Nanobody design against the UPF0125 protein A3F41_02330

The target is the UPF0125 protein A3F41_02330 from Pseudomonadota, possibly one domain of it: MISVTVAYATRDKQVEIPVSIAKNATVALAIRRSGILALFPEIELATATVGIYGRRVVLDDALTTGDRVEIYRPLSVDPKRARVLRAGRTRAKTSPKPGDDHPTRVV

The starting binder is a nanobody: QWQLVESGGGLVQAGGSLRLSCTASGFTLSLFSVGWYRQTAGNEREWVAFINTQGNTLYADSVKGRFTISRDNAKNTVYLQMNSLKPEDTAVYYCAAHDDDDDRISWGQGTPVTVSS

The target's site combines a strand, Val15 to Ser20, with a mostly helical stretch, Arg32 to Leu39. Numbering is sequential along each chain, not an antibody scheme, and all replacements are in the binder. Nothing here is assayed: every structure and effect on binding is a model's prediction. Each round builds on the current lead, initially the starting nanobody.

What happens with F50M and L58M in CDR2, where Phe50 rests against target Ile17, Gly35 and Leu39, and Leu58 against target Val15 and Ile17? The variant is far inferior by the score, and the model cannot place it reliably. Flexible methionines may fit this hydrophobic surface poorly, though neither replacement can be blamed alone.

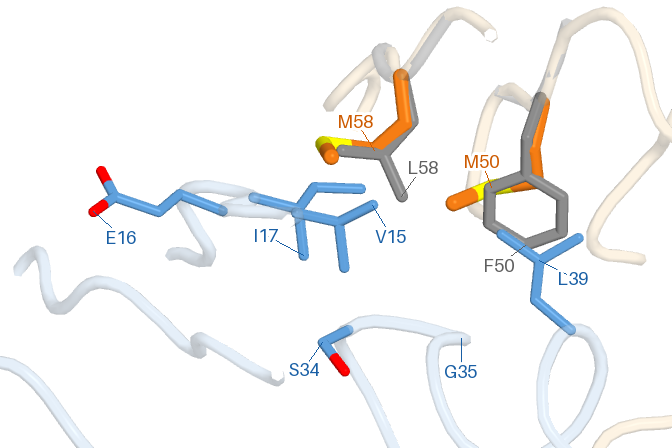
F50M and L58M on the earlier pose near target Val15, Ile17, Gly35 and Leu39, with old side chains gray, new ones orange and target residues blue. In every panel, a dashed line is a polar contact in that particular model; the text counts only contacts that most of the models share.

How do N56F and D100E fare? In CDR2, Asn56 contacts target Ile17 and Pro18, hydrogen-bonding to the latter's backbone, while CDR3's Asp100 grazes target Arg32, Arg33 and Gly35. The pair is superior by the score and becomes the current lead. Phe56 keeps the packing without the hydrogen bond. Glu100 lies against both target arginines, with a salt bridge to Arg33 and a backbone hydrogen bond to Arg32. The binder shifts, and its Phe50 and Asn52 leave target Ile17. Glutamate's longer reach, the nonpolar ring or both could explain the gain.

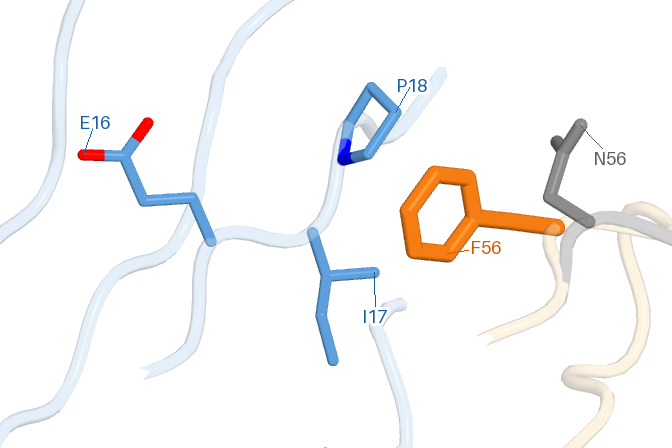
N56F on the new pose, beside target Glu16, Ile17 and Pro18.

What does Q54W do in CDR2, where Gln54 touches target Ser20 and hydrogen-bonds to its backbone? By the score, the result is far inferior. No dependable pose emerges, perhaps because a bulky indole cannot reproduce glutamine's polar contact with the strand.

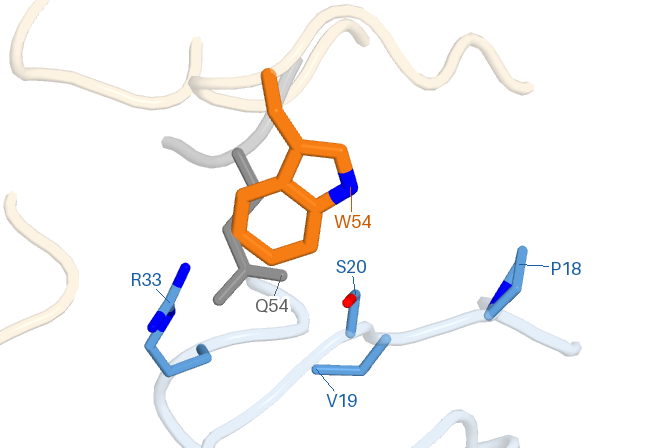
Q54W near target Pro18, Val19 and Ser20.

What if Q54K changes that same partner of target Ser20, while E100D shortens the acid bridging to target Arg33? This variant is far inferior by the score and has no trustworthy placement. Both polar contacts may suffer, but the round cannot separate them.

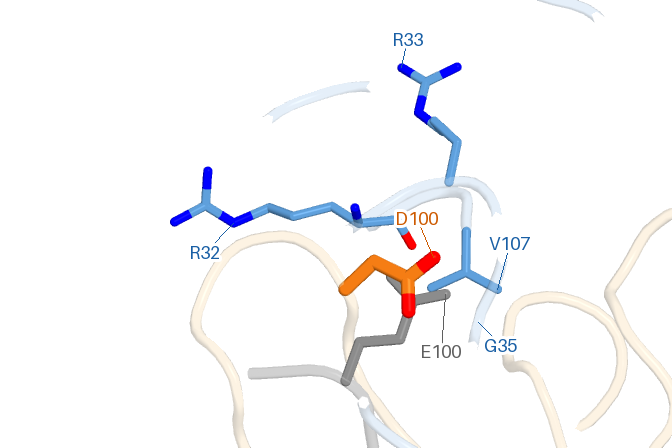
E100D near target Arg32, Arg33 and Gly35.

What comes of F32Y in CDR1 and D103L in CDR3, where neither old residue steadily touches the target? The design is superior by the score, and both replacements are kept. In a shifted pose, Tyr32 still has no steady partner and Leu103 only brushes target Arg89, so the contacts leave the gain unexplained.

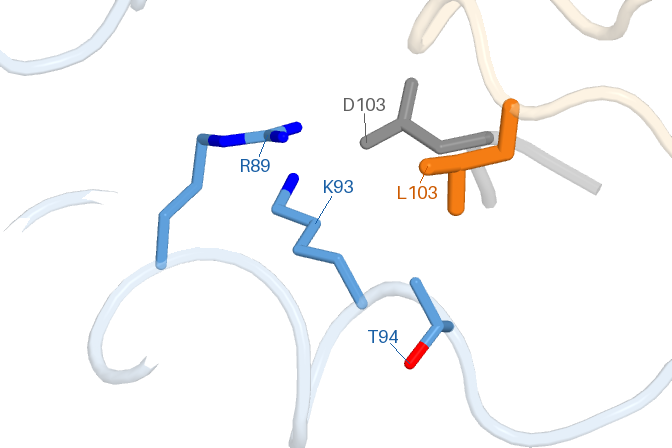
D103L on the new pose, near target Arg89, Lys93 and Thr94.

How does the current lead respond to F50G, at the CDR2 ring now resting on target Gly35 and Leu39? The variant proves far inferior by the score, and its position on the target is uncertain. Glycine probably leaves a hydrophobic gap and may loosen the binder's backbone.

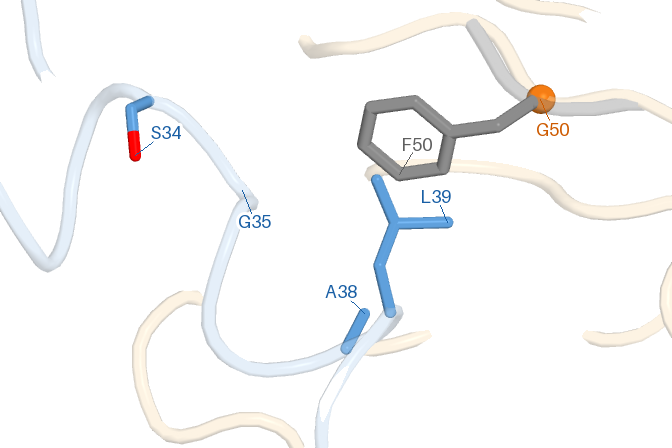
F50G on the earlier pose, near target Gly35, Ala38 and Leu39.

What follows from S33T in CDR1, where Ser33 just reaches target Gly35? It is superior by the score and joins the current lead. Thr33 lightly touches target Gly35 and Ala38, and the pose adjusts so that binder Phe50 regains target Ile17. The added methyl group may help mainly by settling the neighboring packing.

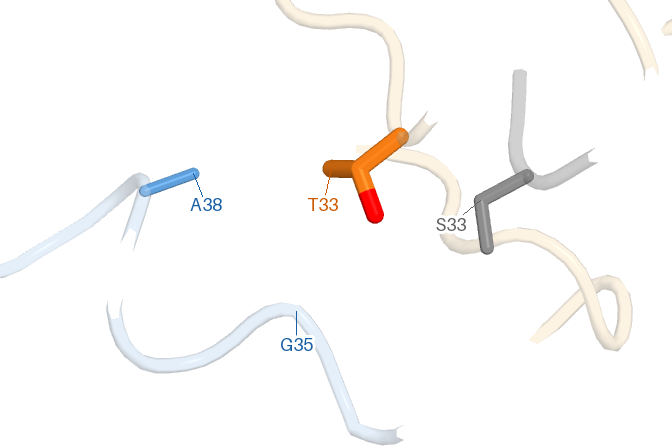
S33T beside target Gly35 and Ala38.

What about E100T with I105N in CDR3? Glu100 lies against target Arg32 and Arg33 and pairs its charge with the latter, while Ile105 has no lasting contact. The combination is inferior by the score. The binder moves, Thr100 retains only target Arg32, and Asn105 finds no partner. The lost salt bridge is a plausible cause, though I105N may contribute.

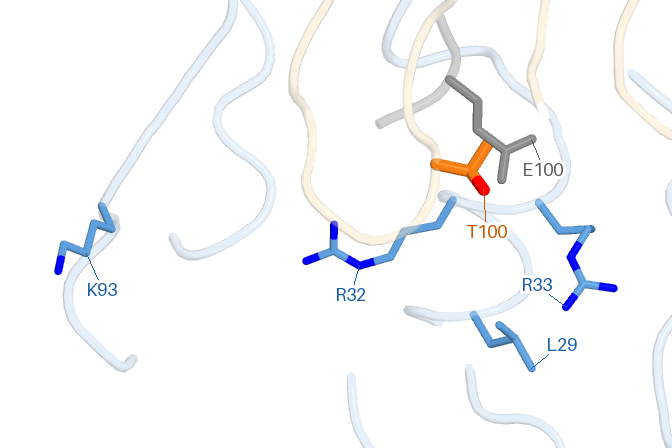
E100T near target Leu29, Arg32 and Arg33.

How does E100Y alone compare, changing the same partner of target Arg32 and Arg33? By the score it is inferior. In the altered pose, Tyr100 leans on target Arg32 but loses Arg33, suggesting that aromatic bulk does not substitute for a well-placed negative charge.

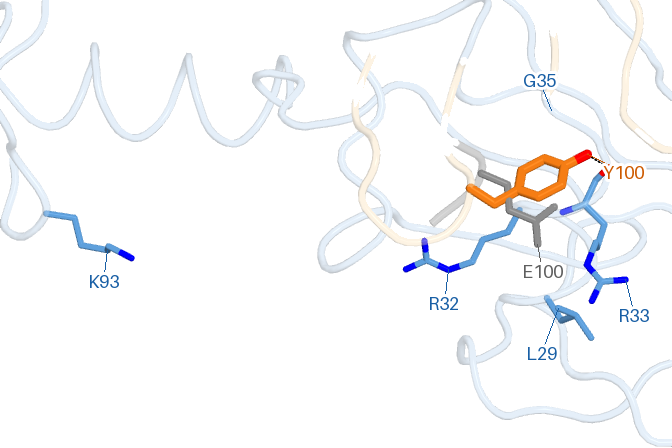
E100Y near target Leu29, Arg32 and Arg33.

What results when Q54K, at the residue bonded to target Ser20, accompanies R104P, at a CDR3 position without steady contact? The design is far inferior by the score and cannot be placed with confidence. Lysine at binder position 54 now appears in two such results, which casts suspicion on it, although proline could also distort CDR3.

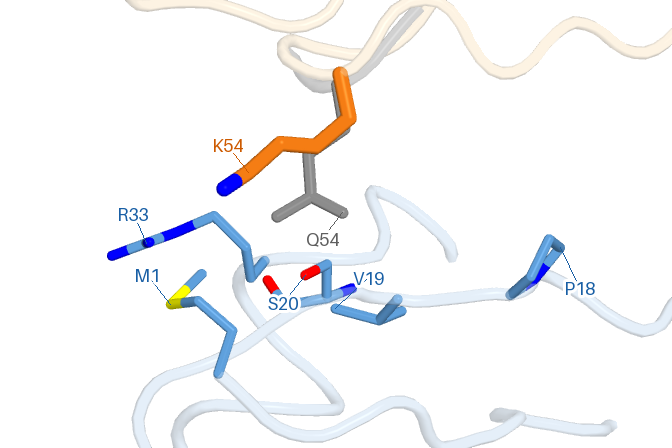
Q54K on the earlier pose, near target Pro18, Val19 and Ser20.

Where do T33E and D102N leave the design, given that CDR1's Thr33 skims target Gly35 and Ala38 and CDR3's Asp102 has no regular partner? They leave it far inferior by the score. Glu33 presses against target Gly35, Asn102 stays unengaged, and a shift takes binder Phe50 off target Ile17. A long, charged side chain may disturb packing that threonine supports, but its effect is not isolated.

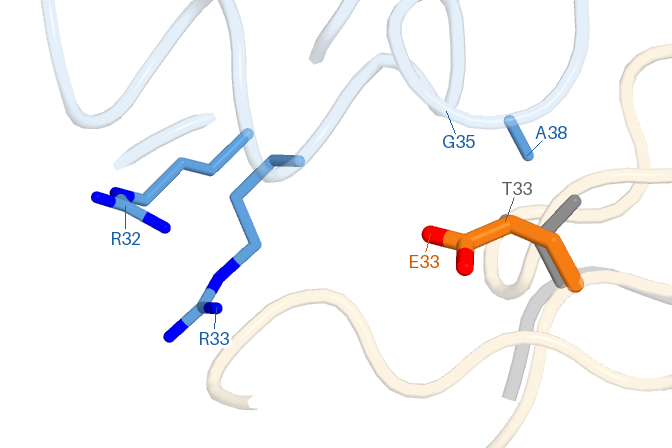
T33E near target Arg32, Arg33, Gly35 and Ala38.

What is the effect of Q54N, which shortens the amide side chain contacting target Ser20 by one carbon? The variant is far inferior by the score. Asn54 keeps the backbone hydrogen bond but loses the packing, and as the pose changes, binder Glu100 comes away from target Arg32. Length seems to matter: satisfying the bond with a shorter side chain may pull the binder out of position.

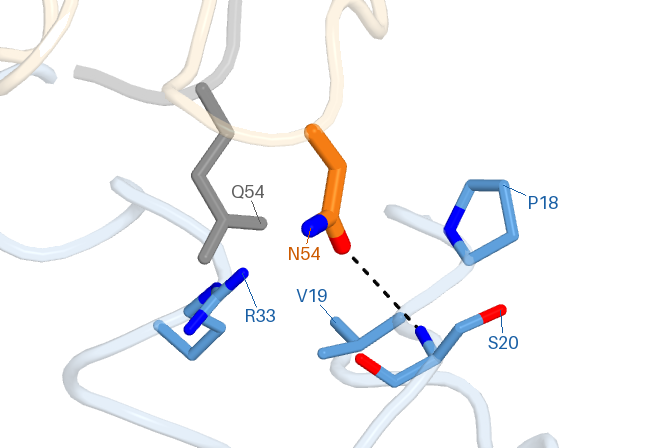
Q54N near target Val19, Ser20 and Arg33.

How do L58W and S106A perform, when CDR2's Leu58 covers target Val15 and Ile17 and CDR3's Ser106 lacks a steady contact? Together they are inferior by the score. Trp58 keeps leucine's partners and adds target Gly35 and Leu39, while binder Phe50 trades target Ile17 and Gly35 for Ala38 in a shifted pose. The larger ring may win its contacts by displacing its neighbor.

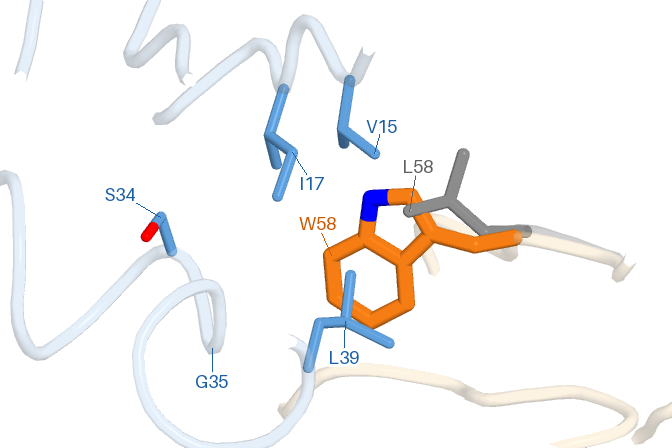
L58W near target Val15, Ile17, Gly35 and Leu39.

What do D99K and D101Y bring to CDR3, where Asp99 has no stable contact and Asp101 now only grazes target Arg32? The design is about level by the score, and neither is kept. The pose shifts and Tyr101 rests on target Arg32, while Lys99 remains unengaged. Neither aspartate appears essential, unless opposing effects cancel.

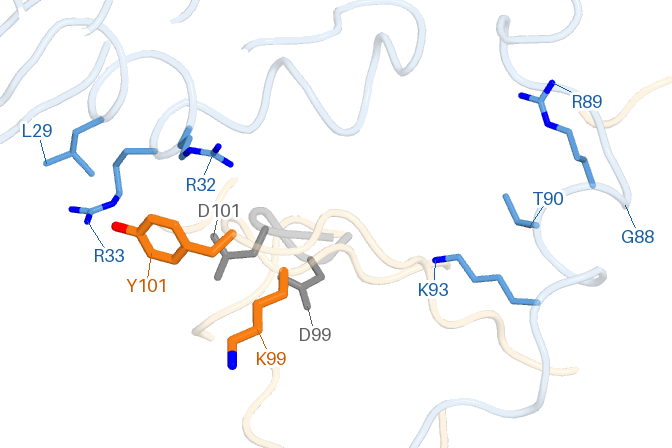
D101Y and D99K near target Leu29, Arg32, Arg33 and Arg89.

How does a round with G26L and L103M turn out? CDR1's Gly26 has no steady partner, and in the current lead CDR3's Leu103 sits against target Leu37. The variant is comparable by the score, so the current lead stands. Despite a shift, Met103 keeps that contact and Leu26 gains none, suggesting that either hydrophobic side chain can serve at binder position 103.

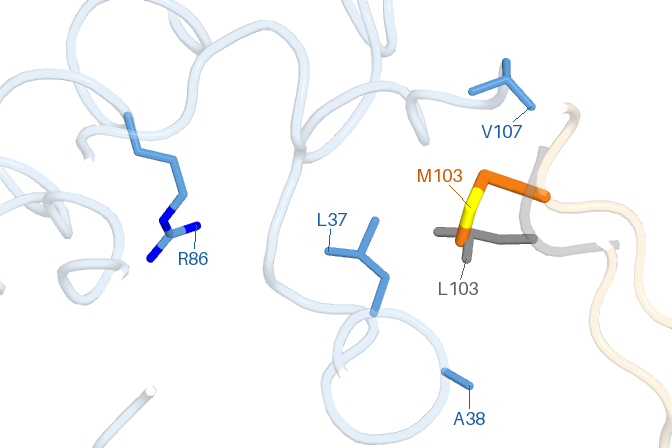
L103M near target Leu37 and Ala38.

What happens under L58D and L103N, when Leu58 meets target Val15 and Ile17 and Leu103 meets target Leu37? The pair is far inferior by the score. Asp58 merely brushes target Val15, Asn103 has no steady contact, and the binder moves so that its framework Trp47 reaches target Lys13. Polar side chains probably suit these nonpolar patches poorly, though each one's share is unknown.

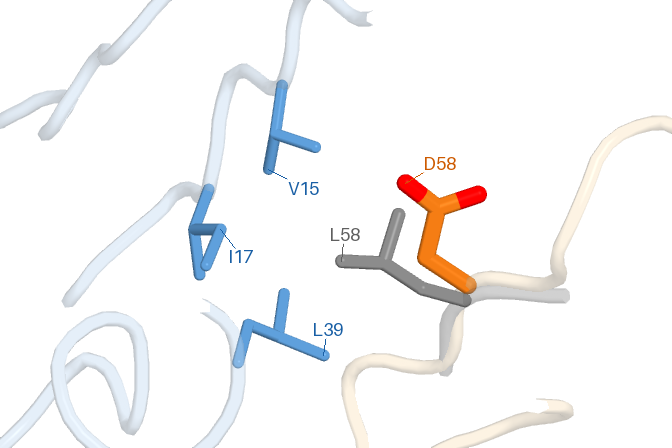
L58D near target Val15, Ile17 and Leu39.

The best design overall carries F32Y, S33T, N56F, D100E and D103L. It is far superior to the start by the score, and its interface is predicted with moderate confidence.

Its sequence is: QWQLVESGGGLVQAGGSLRLSCTASGFTLSLYTVGWYRQTAGNEREWVAFINTQGFTLYADSVKGRFTISRDNAKNTVYLQMNSLKPEDTAVYYCAAHDEDDLRISWGQGTPVTVSS

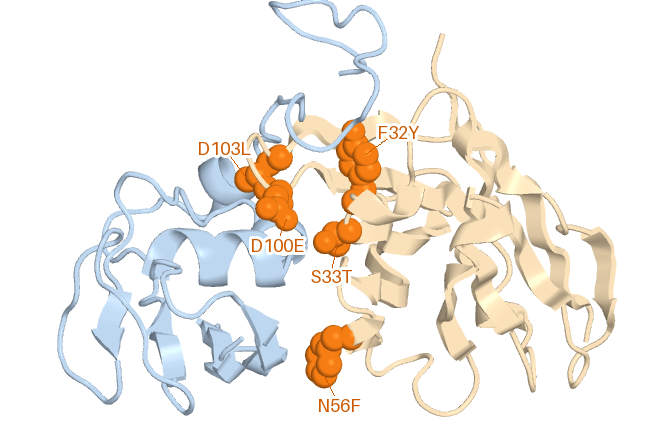
The final complex, with the target pale blue, the binder pale orange and side chains that differ from the start as orange spheres.

The predictions favor a closely fitted hydrophobic center: binder Phe50 on target Ile17, Gly35 and Leu39, binder Leu58 on target Val15 and Ile17, and binder Phe56 on target Ile17 and Pro18. Around it they favor a compact threonine at binder position 33, and leucine or methionine at 103 against target Leu37. Binder Trp47, Asn52 and His98 contact target Leu39, Ser34 and Ala38 respectively, but no round tests them.

For the polar contacts, the predictions favor side chains with enough reach: binder Gln54 for the backbone of target Ser20, and binder Glu100 for the charge of target Arg33. In the binder, they argue against removing the ring at 50, shortening or enlarging Gln54, and neutralizing Glu100. Less certainly, since those replacements come in pairs, they also disfavor charge at 33, 54 or 58, extra bulk at 58, and a polar side chain at 103.